# Reshaping a nanobody against a tRNA deaminase

The target, tRNA-specific adenosine deaminase from Haemophilus influenzae: MDAAKVRSEFDEKMMRYALELADKAEALGEIPVGAVLVDDARNIIGEGWNLSIVQSDPTAHAEIIALRNGAKNIQNYRLLNSTLYVTLEPCTMCAGAILHSRIKRLVFGASDYKTGAIGSRFHFFDDYKMNHTLEVTSGVLAEECSQKLSTFFQKRREEKKIEKALLKSLSDK

The starting nanobody: ELQLVESGGGLVQAGGSLTVSCAASGFTLSKFVTHWSRQAPGKERELVATIGDGDFTYYADTVKGRFTISRDNAKNTLYLQMNSLKPEDTAMYYCARWSMSRNRIDYWGQGTQVTVSG

Predicted structure:
Amino acid sequence: MDAAKVRSEFDEKMMRYALELADKAEALGEIPVGAVLVDDARNIIGEGWNLSIVQSDPTAHAEIIALRNGAKNIQNYRLLNSTLYVTLEPCTMCAGAILHSRIKRLVFGASDYKTGAIGSRFHFFDDYKMNHTLEVTSGVLAEECSQKLSTFFQKRREEKKIEKALLKSLSDK
Amino acid sequence: ELQLVESGGGLVQAGGSLTVSCAASGFTLSKFVTHWSRQAPGKERELVATIGDGDFTYYADTVKGRFTISRDNAKNTLYLQMNSLKPEDTAMYYCARWSMSRNRIDYWGQGTQVTVSG
């Protein structure tokens, strides 16, 4: 089997795992983003999903949680030769954390045209002076990753419509 | 009208157990992410436990393994079972409803006092 095909199949497997982690965020009312950190032996060493609400922490994005958990697991803040999979293009905050973590490779699913720092809104790694090489792969299961976010925001809009109807009914009495 | 009413607080000895309840009216509890938070005198309010869709739960590190959040959808009631209580758990306990549409807590209960002595 061709090495590029084997890597592509593994990337999709890991992105599906990250989508399962995103389901945990969604269950808690968080924006459904998931991330998984994998070492060079293809072992999962860190998991993360959005926890900003439940931790009251504006920095508790899936990427940050996965990087922190991976670092604790291996007892080293330099995550050499590892790959981070995340369902949504990292913002500038997470791009900075990725830089400091020294991971080898970043793989993301859906693009984020509002805040994405890896080619959509900004080109963070092109504009920042780096001491190491970072490989980036985009678009892995992009439609599925994008659909999960779209479904979440659709639910938010539906809840708002229900609330407006209820408040109008109460005020019309 | 939308209401959250806590009950079941009281005085308990360290190492003991207590369950507090939160009765919801005016909305269906299981359709919302709901929390228990607590506030000790002179301290910031602290999220303690969360229950969401499919009964998925989250706990603060300070209570993990000792506290259990649950709900009875037939009674429209949220529970917090507290075991191995410590004096540091002394606080006013509040239930809260998260509004996905408003991206914030939109209703708080009045609270029930839990006091752990010894």

The target site combines a largely hydrophobic patch (Ala27, Leu28, Leu51, Ile53, Val54) with a charged helix (Lys155, Arg156, Glu159, Lys160, Glu163). The binder's CDR2 loop covers much of the patch, while CDR3 meets the helix. Numbering is sequential along each chain, with no antibody scheme.

All structures and binding effects here come from computation, not laboratory measurement. Each trial changes the best design so far, called the parent sequence.

## Trial 1: D53Y+S101L+N103D

Would dropping D53Y+S101L+N103D mean missing a better binder?

Result: Yes, predicted binding improves slightly, and this becomes the parent sequence. Binder Asp103 turns a packing contact with target Arg156 into a salt bridge. Leu101 moves along the helix to target Glu163 and Lys164, while Tyr53 keeps the backbone hydrogen bond to target Ala27. The charge pairing may help, but no change is tested alone.

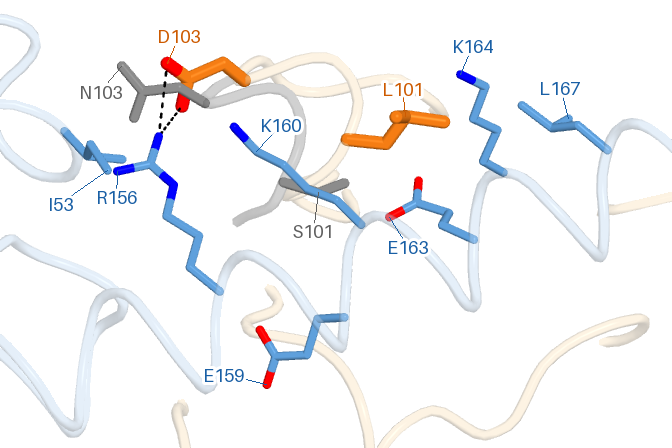
S101L and N103D near target Arg156, Glu163 and Lys164, with old side chains gray, new ones orange and target residues blue. These views use one predicted model apiece and draw its polar contacts as dashes; some don't hold up in repeat predictions, and the text doesn't count them.

## Trial 2: S30G+M100L

Does S30G+M100L strengthen or weaken the complex?

Result: It slightly strengthens the modelled complex, and both changes carry forward. Where binder Met100 rested against target Arg156, Leu100 reaches target Gly29, Phe152 and Lys155, with backbone hydrogen bonds to Arg156 and Glu159. Binder position 30 has no lasting contact either way, so a better fit by branched leucine is plausible, though unproven.

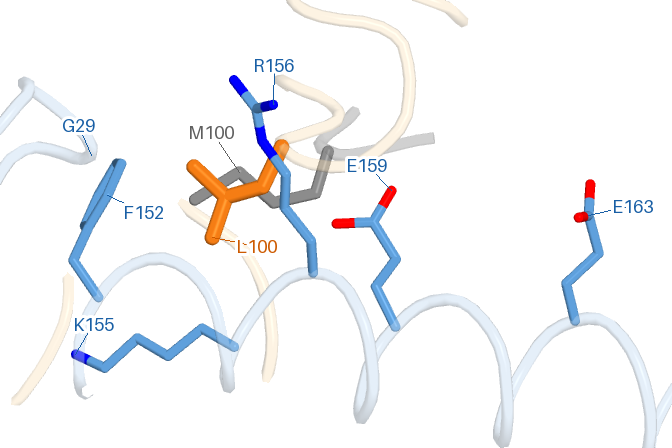
M100L beside target Gly29, Phe152, Lys155 and Arg156.

## Trial 3: G52M+F56Q

Would G52M+F56Q tighten the binder's grip?

Result: No, the predicted grip is far weaker, and the parent sequence stays. The variant cannot be placed reliably, so its contacts are unknown. Glutamine removes the ring that covered target Lys24, Ala27 and Leu28, and methionine may crowd the spot where glycine grazed Ala27.

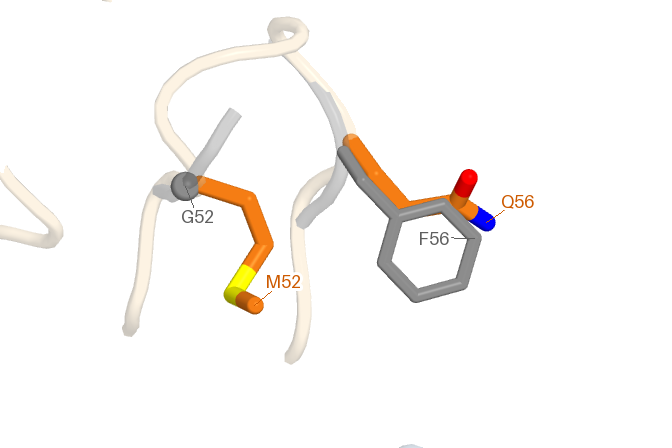
F56Q and G52M, with the old binder overlaid on the new pose.

## Trial 4: F32Y+W98L

F32Y+W98L would impair recognition of the target. True?

Result: Not true; predicted recognition holds about steady, and the parent sequence stays. Binder Leu98 keeps tryptophan's contact with target Ile53 and adds Gly29, suggesting that a large ring is unnecessary here. Binder position 32 leaves target Glu159, and the shifted pose pairs binder Arg97 with target Glu163.

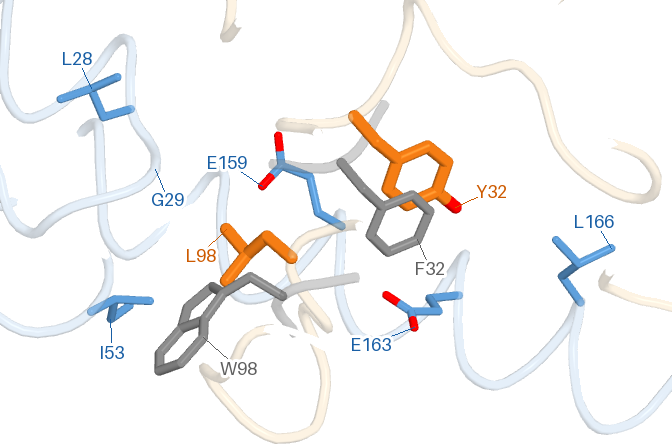
W98L and F32Y near target Gly29, Ile53 and Glu163.

## Trial 5: G30S+Y53N+L101F

Would skipping G30S+Y53N+L101F cost us a better binder?

Result: No, predicted binding declines, so it is dropped. Binder Asn53 keeps the backbone bond to target Ala27 but lacks tyrosine's reach to Lys155. Phe101 touches more of the target helix, yet binder Arg102 loses its salt bridge to target Glu163. Binder Ser30 stays off the interface. The individual effects cannot be separated.

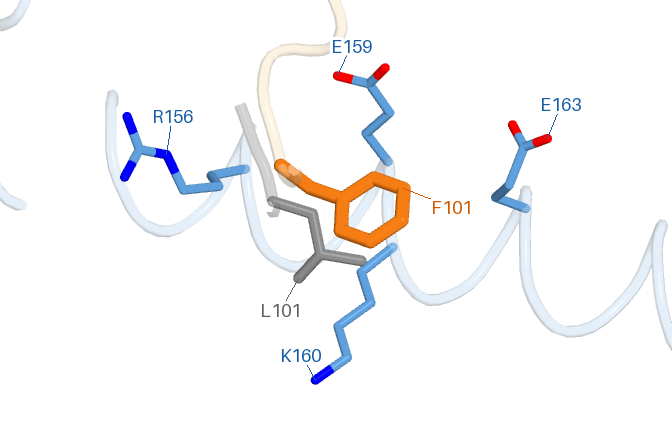
L101F beside target Arg156, Glu159, Lys160 and Glu163.

## Trial 6: V33N+L101Y

Is the complex stronger or weaker with V33N+L101Y?

Result: Far weaker in the prediction, so neither change is kept. Binder Asn33 still touches target Leu28 and adds a hydrogen bond to its backbone, but replacing valine with a polar amide on a greasy surface may be costly. Binder Tyr101 spreads across the helix as phenylalanine did, again in a losing variant.

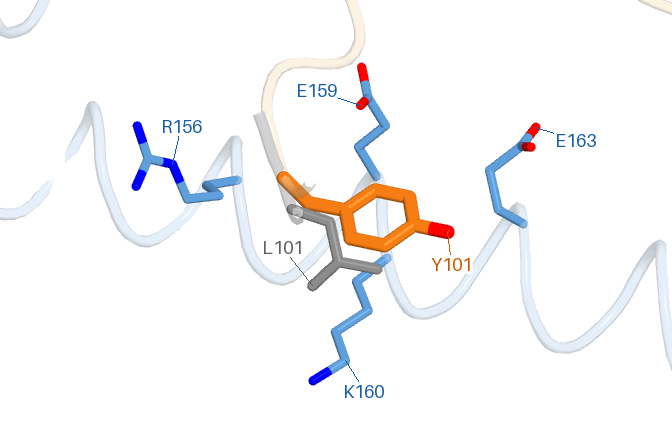
L101Y beside target Arg156, Glu159, Lys160 and Glu163.

## Trial 7: T50W+Y53T+Y58N+L100H

Would T50W+Y53T+Y58N+L100H give a firmer hold?

Result: No, the computed hold is much weaker, and the parent sequence stands. No trustworthy placement emerges. All four original residues touched the target, with Thr50 and Tyr58 both against target Leu28 and Val54. Crowding at the first and lost aromatic packing at the second are possible causes.

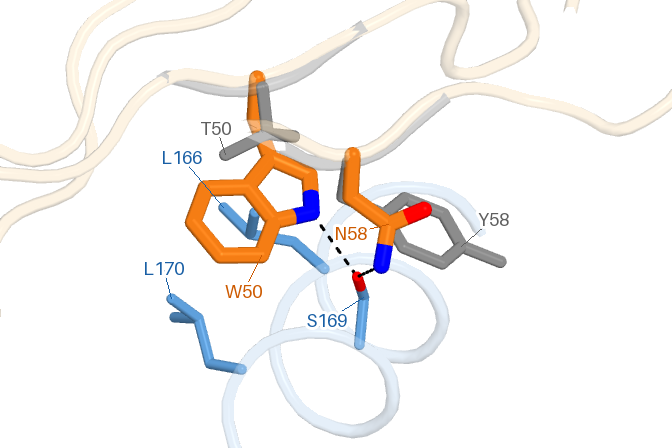
T50W and Y58N with target Leu166, Ser169 and Leu170, the old binder overlaid on the new pose.

## Trial 8: K31R+G54K+R102D

Is it true that K31R+G54K+R102D would impair recognition?

Result: True, predicted recognition falls sharply, and the variant is discarded. Binder position 31 loses target Ile162, position 102 loses its salt bridge to target Glu163, and Lys54 finds no steady partner. Binder Asp103 meanwhile gains salt bridges to target Arg156 and Lys160, so the contacts do not readily explain so large a fall.

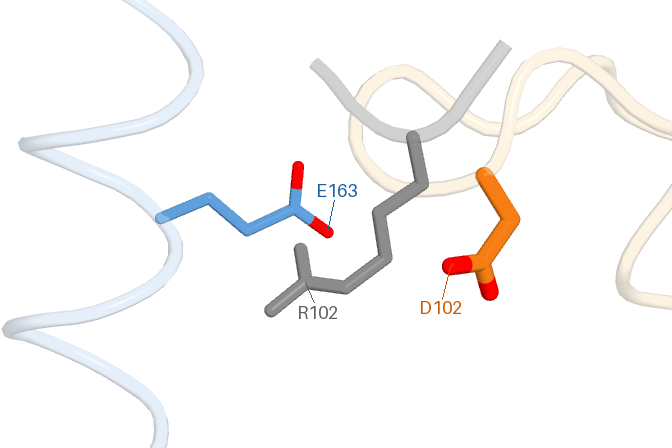
R102D with target Glu163.

## Trial 9: Y53S+L100M

If we leave out Y53S+L100M, do we miss a better binder?

Result: No, it is expected to bind worse and is left out. Binder Ser53 retains only the backbone bond to target Ala27. Met100 gives up target Gly29, Phe152 and Lys155 as the pose shifts. Lost packing at either position could be responsible.

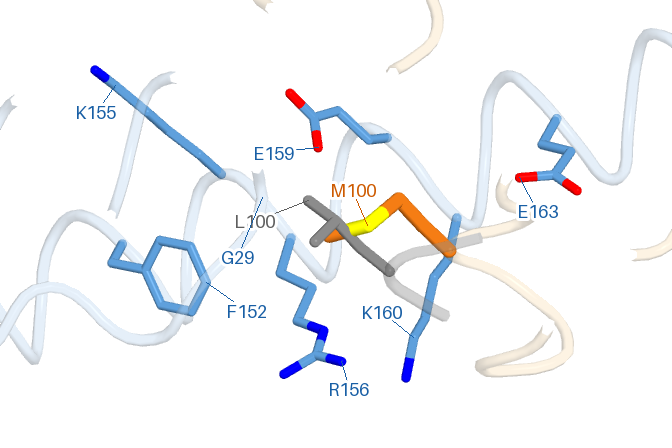
L100M near target Gly29, Phe152 and Arg156.

## Trial 10: T50L+L100N

Does T50L+L100N reinforce or loosen the complex?

Result: It greatly loosens the modelled complex and is not kept. Binder Leu50 holds target Leu28 but loses Val54. In the shifted pose, Asn100 lies against target Glu159 and Lys160, perhaps because a polar amide suits leucine's former niche by target Phe152 poorly.

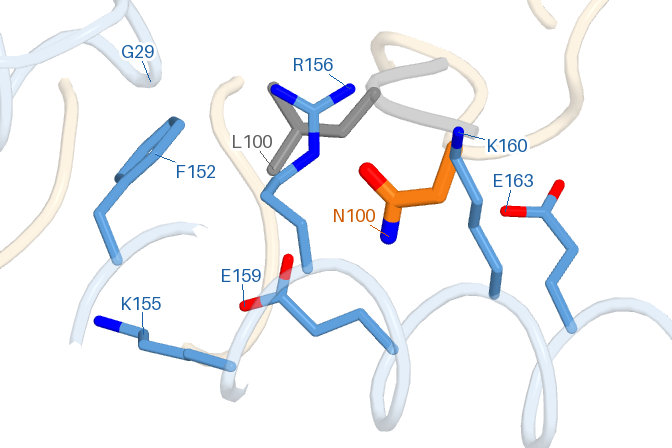
L100N near target Phe152, Glu159 and Lys160.

## Trial 11: V33Y+Y58L+W98V+L100Y

Would V33Y+Y58L+W98V+L100Y improve the grip?

Result: No, predicted binding is far worse, and the parent sequence remains. The binder sits differently: Tyr33 meets target Glu26 instead of Leu28, Leu58 moves to target Asp23, Lys24 and Ala27, and Val98 loses target Ile53. A hydrogen bond from Tyr100 to the target's Gly29 backbone apparently cannot offset the lost hydrophobic coverage.

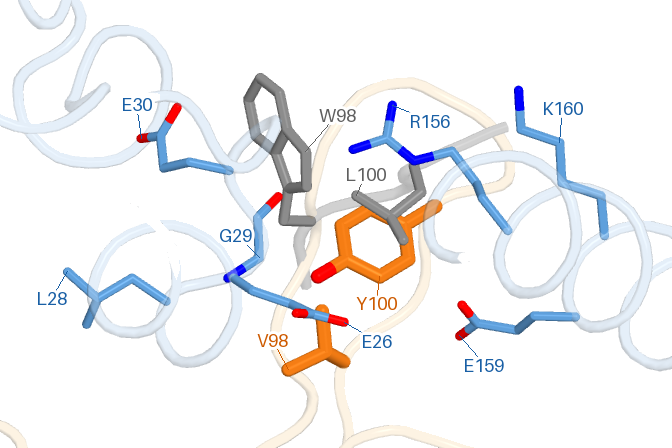
L100Y and W98V near target Gly29, Arg156 and Glu159.

## Trial 12: S99D+L100Y

S99D+L100Y would harm recognition. True or false?

Result: True, computed recognition is much poorer, so the pair is rejected. Binder Ser99 hydrogen-bonded to target Glu159, whereas Asp99 sits near the similarly negative target Glu163. Tyr100 loses leucine's packing with target Gly29, Phe152 and Lys155 as the pose shifts. Either repulsion or the bulkier ring could contribute.

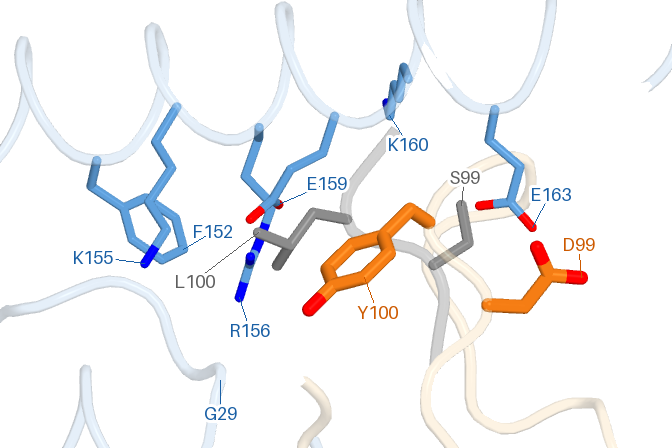
L100Y and S99D near target Arg156, Glu159 and Glu163.

## Trial 13: F32Y+W98L+S99D+R102D

Would passing over F32Y+W98L+S99D+R102D mean losing a better binder?

Result: Yes, predicted binding is slightly better, making this the parent sequence. Binder Tyr32 hydrogen-bonds to target Glu163, which also gains a salt bridge from binder Arg97. Leu98 keeps target Ile53, while Asp99 and Asp102 have no stable contacts. Both aspartates appeared in much poorer variants, so their effects may depend on the accompanying changes.

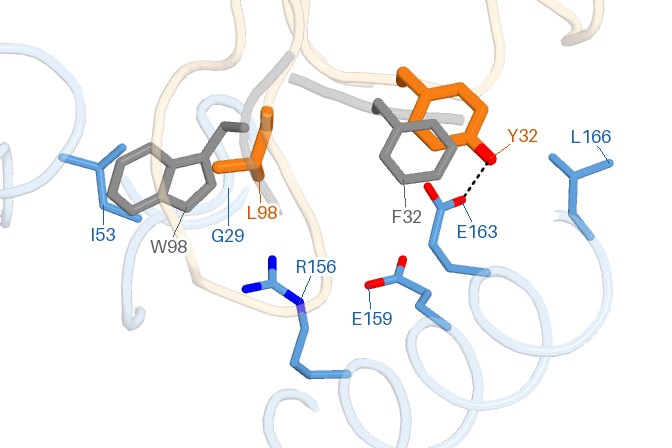
W98L and F32Y near target Ile53, Glu159 and Glu163.

## Trial 14: G54K+D106G

Does G54K+D106G make the complex stronger or weaker?

Result: Stronger in the prediction, and both changes carry forward. Neither position has a steady target contact before or after. Elsewhere, binder Tyr53 gains a hydrogen bond to target Glu159 while Tyr32 loses its bond to target Glu163. The contacts leave the gain unexplained; altered charge or loop flexibility may play a part.

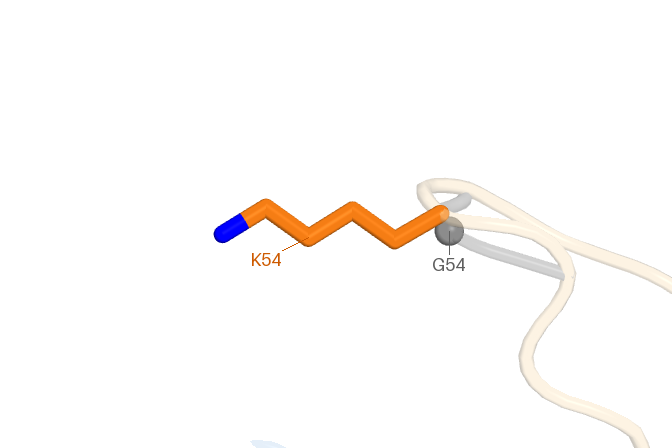
A close-up of G54K on the binder.

## Trial 15: Y32L+V33W+Y53V+D103W

Would Y32L+V33W+Y53V+D103W strengthen the hold?

Result: No, the predicted hold is far weaker, and the parent sequence stays. The variant has no reliable pose. Tryptophan cannot replace binder Asp103's salt bridges to target Arg156 and Lys160, and it may be too large for Val33's place against target Leu28. Both tyrosines are also removed, so the cause is uncertain.

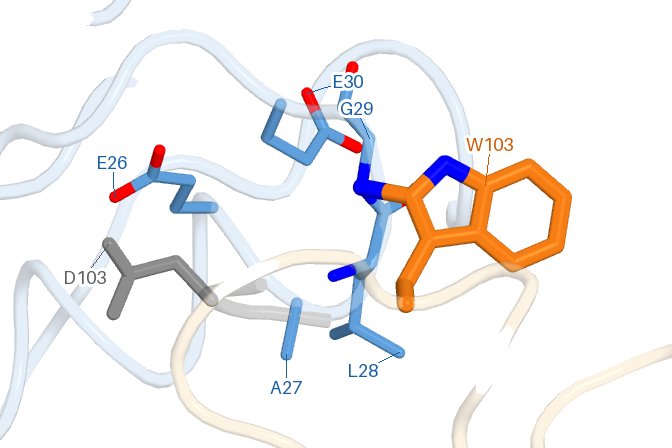
D103W with target Glu26 through Glu30, the old binder overlaid on the new pose.

## What the target wants

The best design comes from trial 14 and is predicted to bind far better than the start, with a confidently modelled interface. It carries S30G+F32Y+D53Y+G54K+W98L+S99D+M100L+S101L+R102D+N103D+D106G.

Its sequence: ELQLVESGGGLVQAGGSLTVSCAASGFTLGKYVTHWSRQAPGKERELVATIGYKDFTYYADTVKGRFTISRDNAKNTLYLQMNSLKPEDTAMYYCARLDLLDDRIGYWGQGTQVTVSG

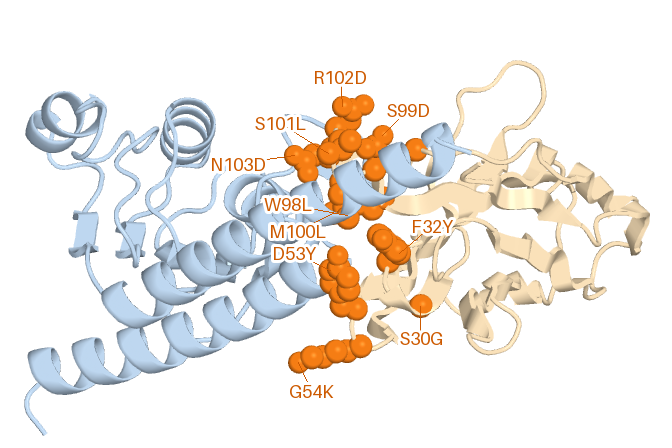
The final complex, with the target pale blue, the binder pale orange and changed side chains as orange spheres.

On the target's hydrophobic patch, the predictions favor compact side chains beside aromatic ones. Binder Val33, Thr50, Phe56 and Tyr58 surround target Leu28. Binder Leu47 and Ile105 cover target Val54, and Leu98 covers target Ile53. Binder Tyr53 links the two parts of the site by bonding to target Ala27 and Glu159.

Along the helix, they favor leucines and complementary charges. Binder Leu100 and Leu101 lie against the long charged side chains between target Arg156 and Lys164. Binder Asp103 pairs with target Arg156 and Lys160, while binder Arg97 and Tyr107 engage target Glu163.

The predictions disfavor variants that replace binder Leu100, strip the rings from positions 53, 56 or 58, enlarge positions 33, 50 or 52, make position 33 polar, or put an aromatic at 101. Every trial combines changes, so these preferences for individual positions remain inferences.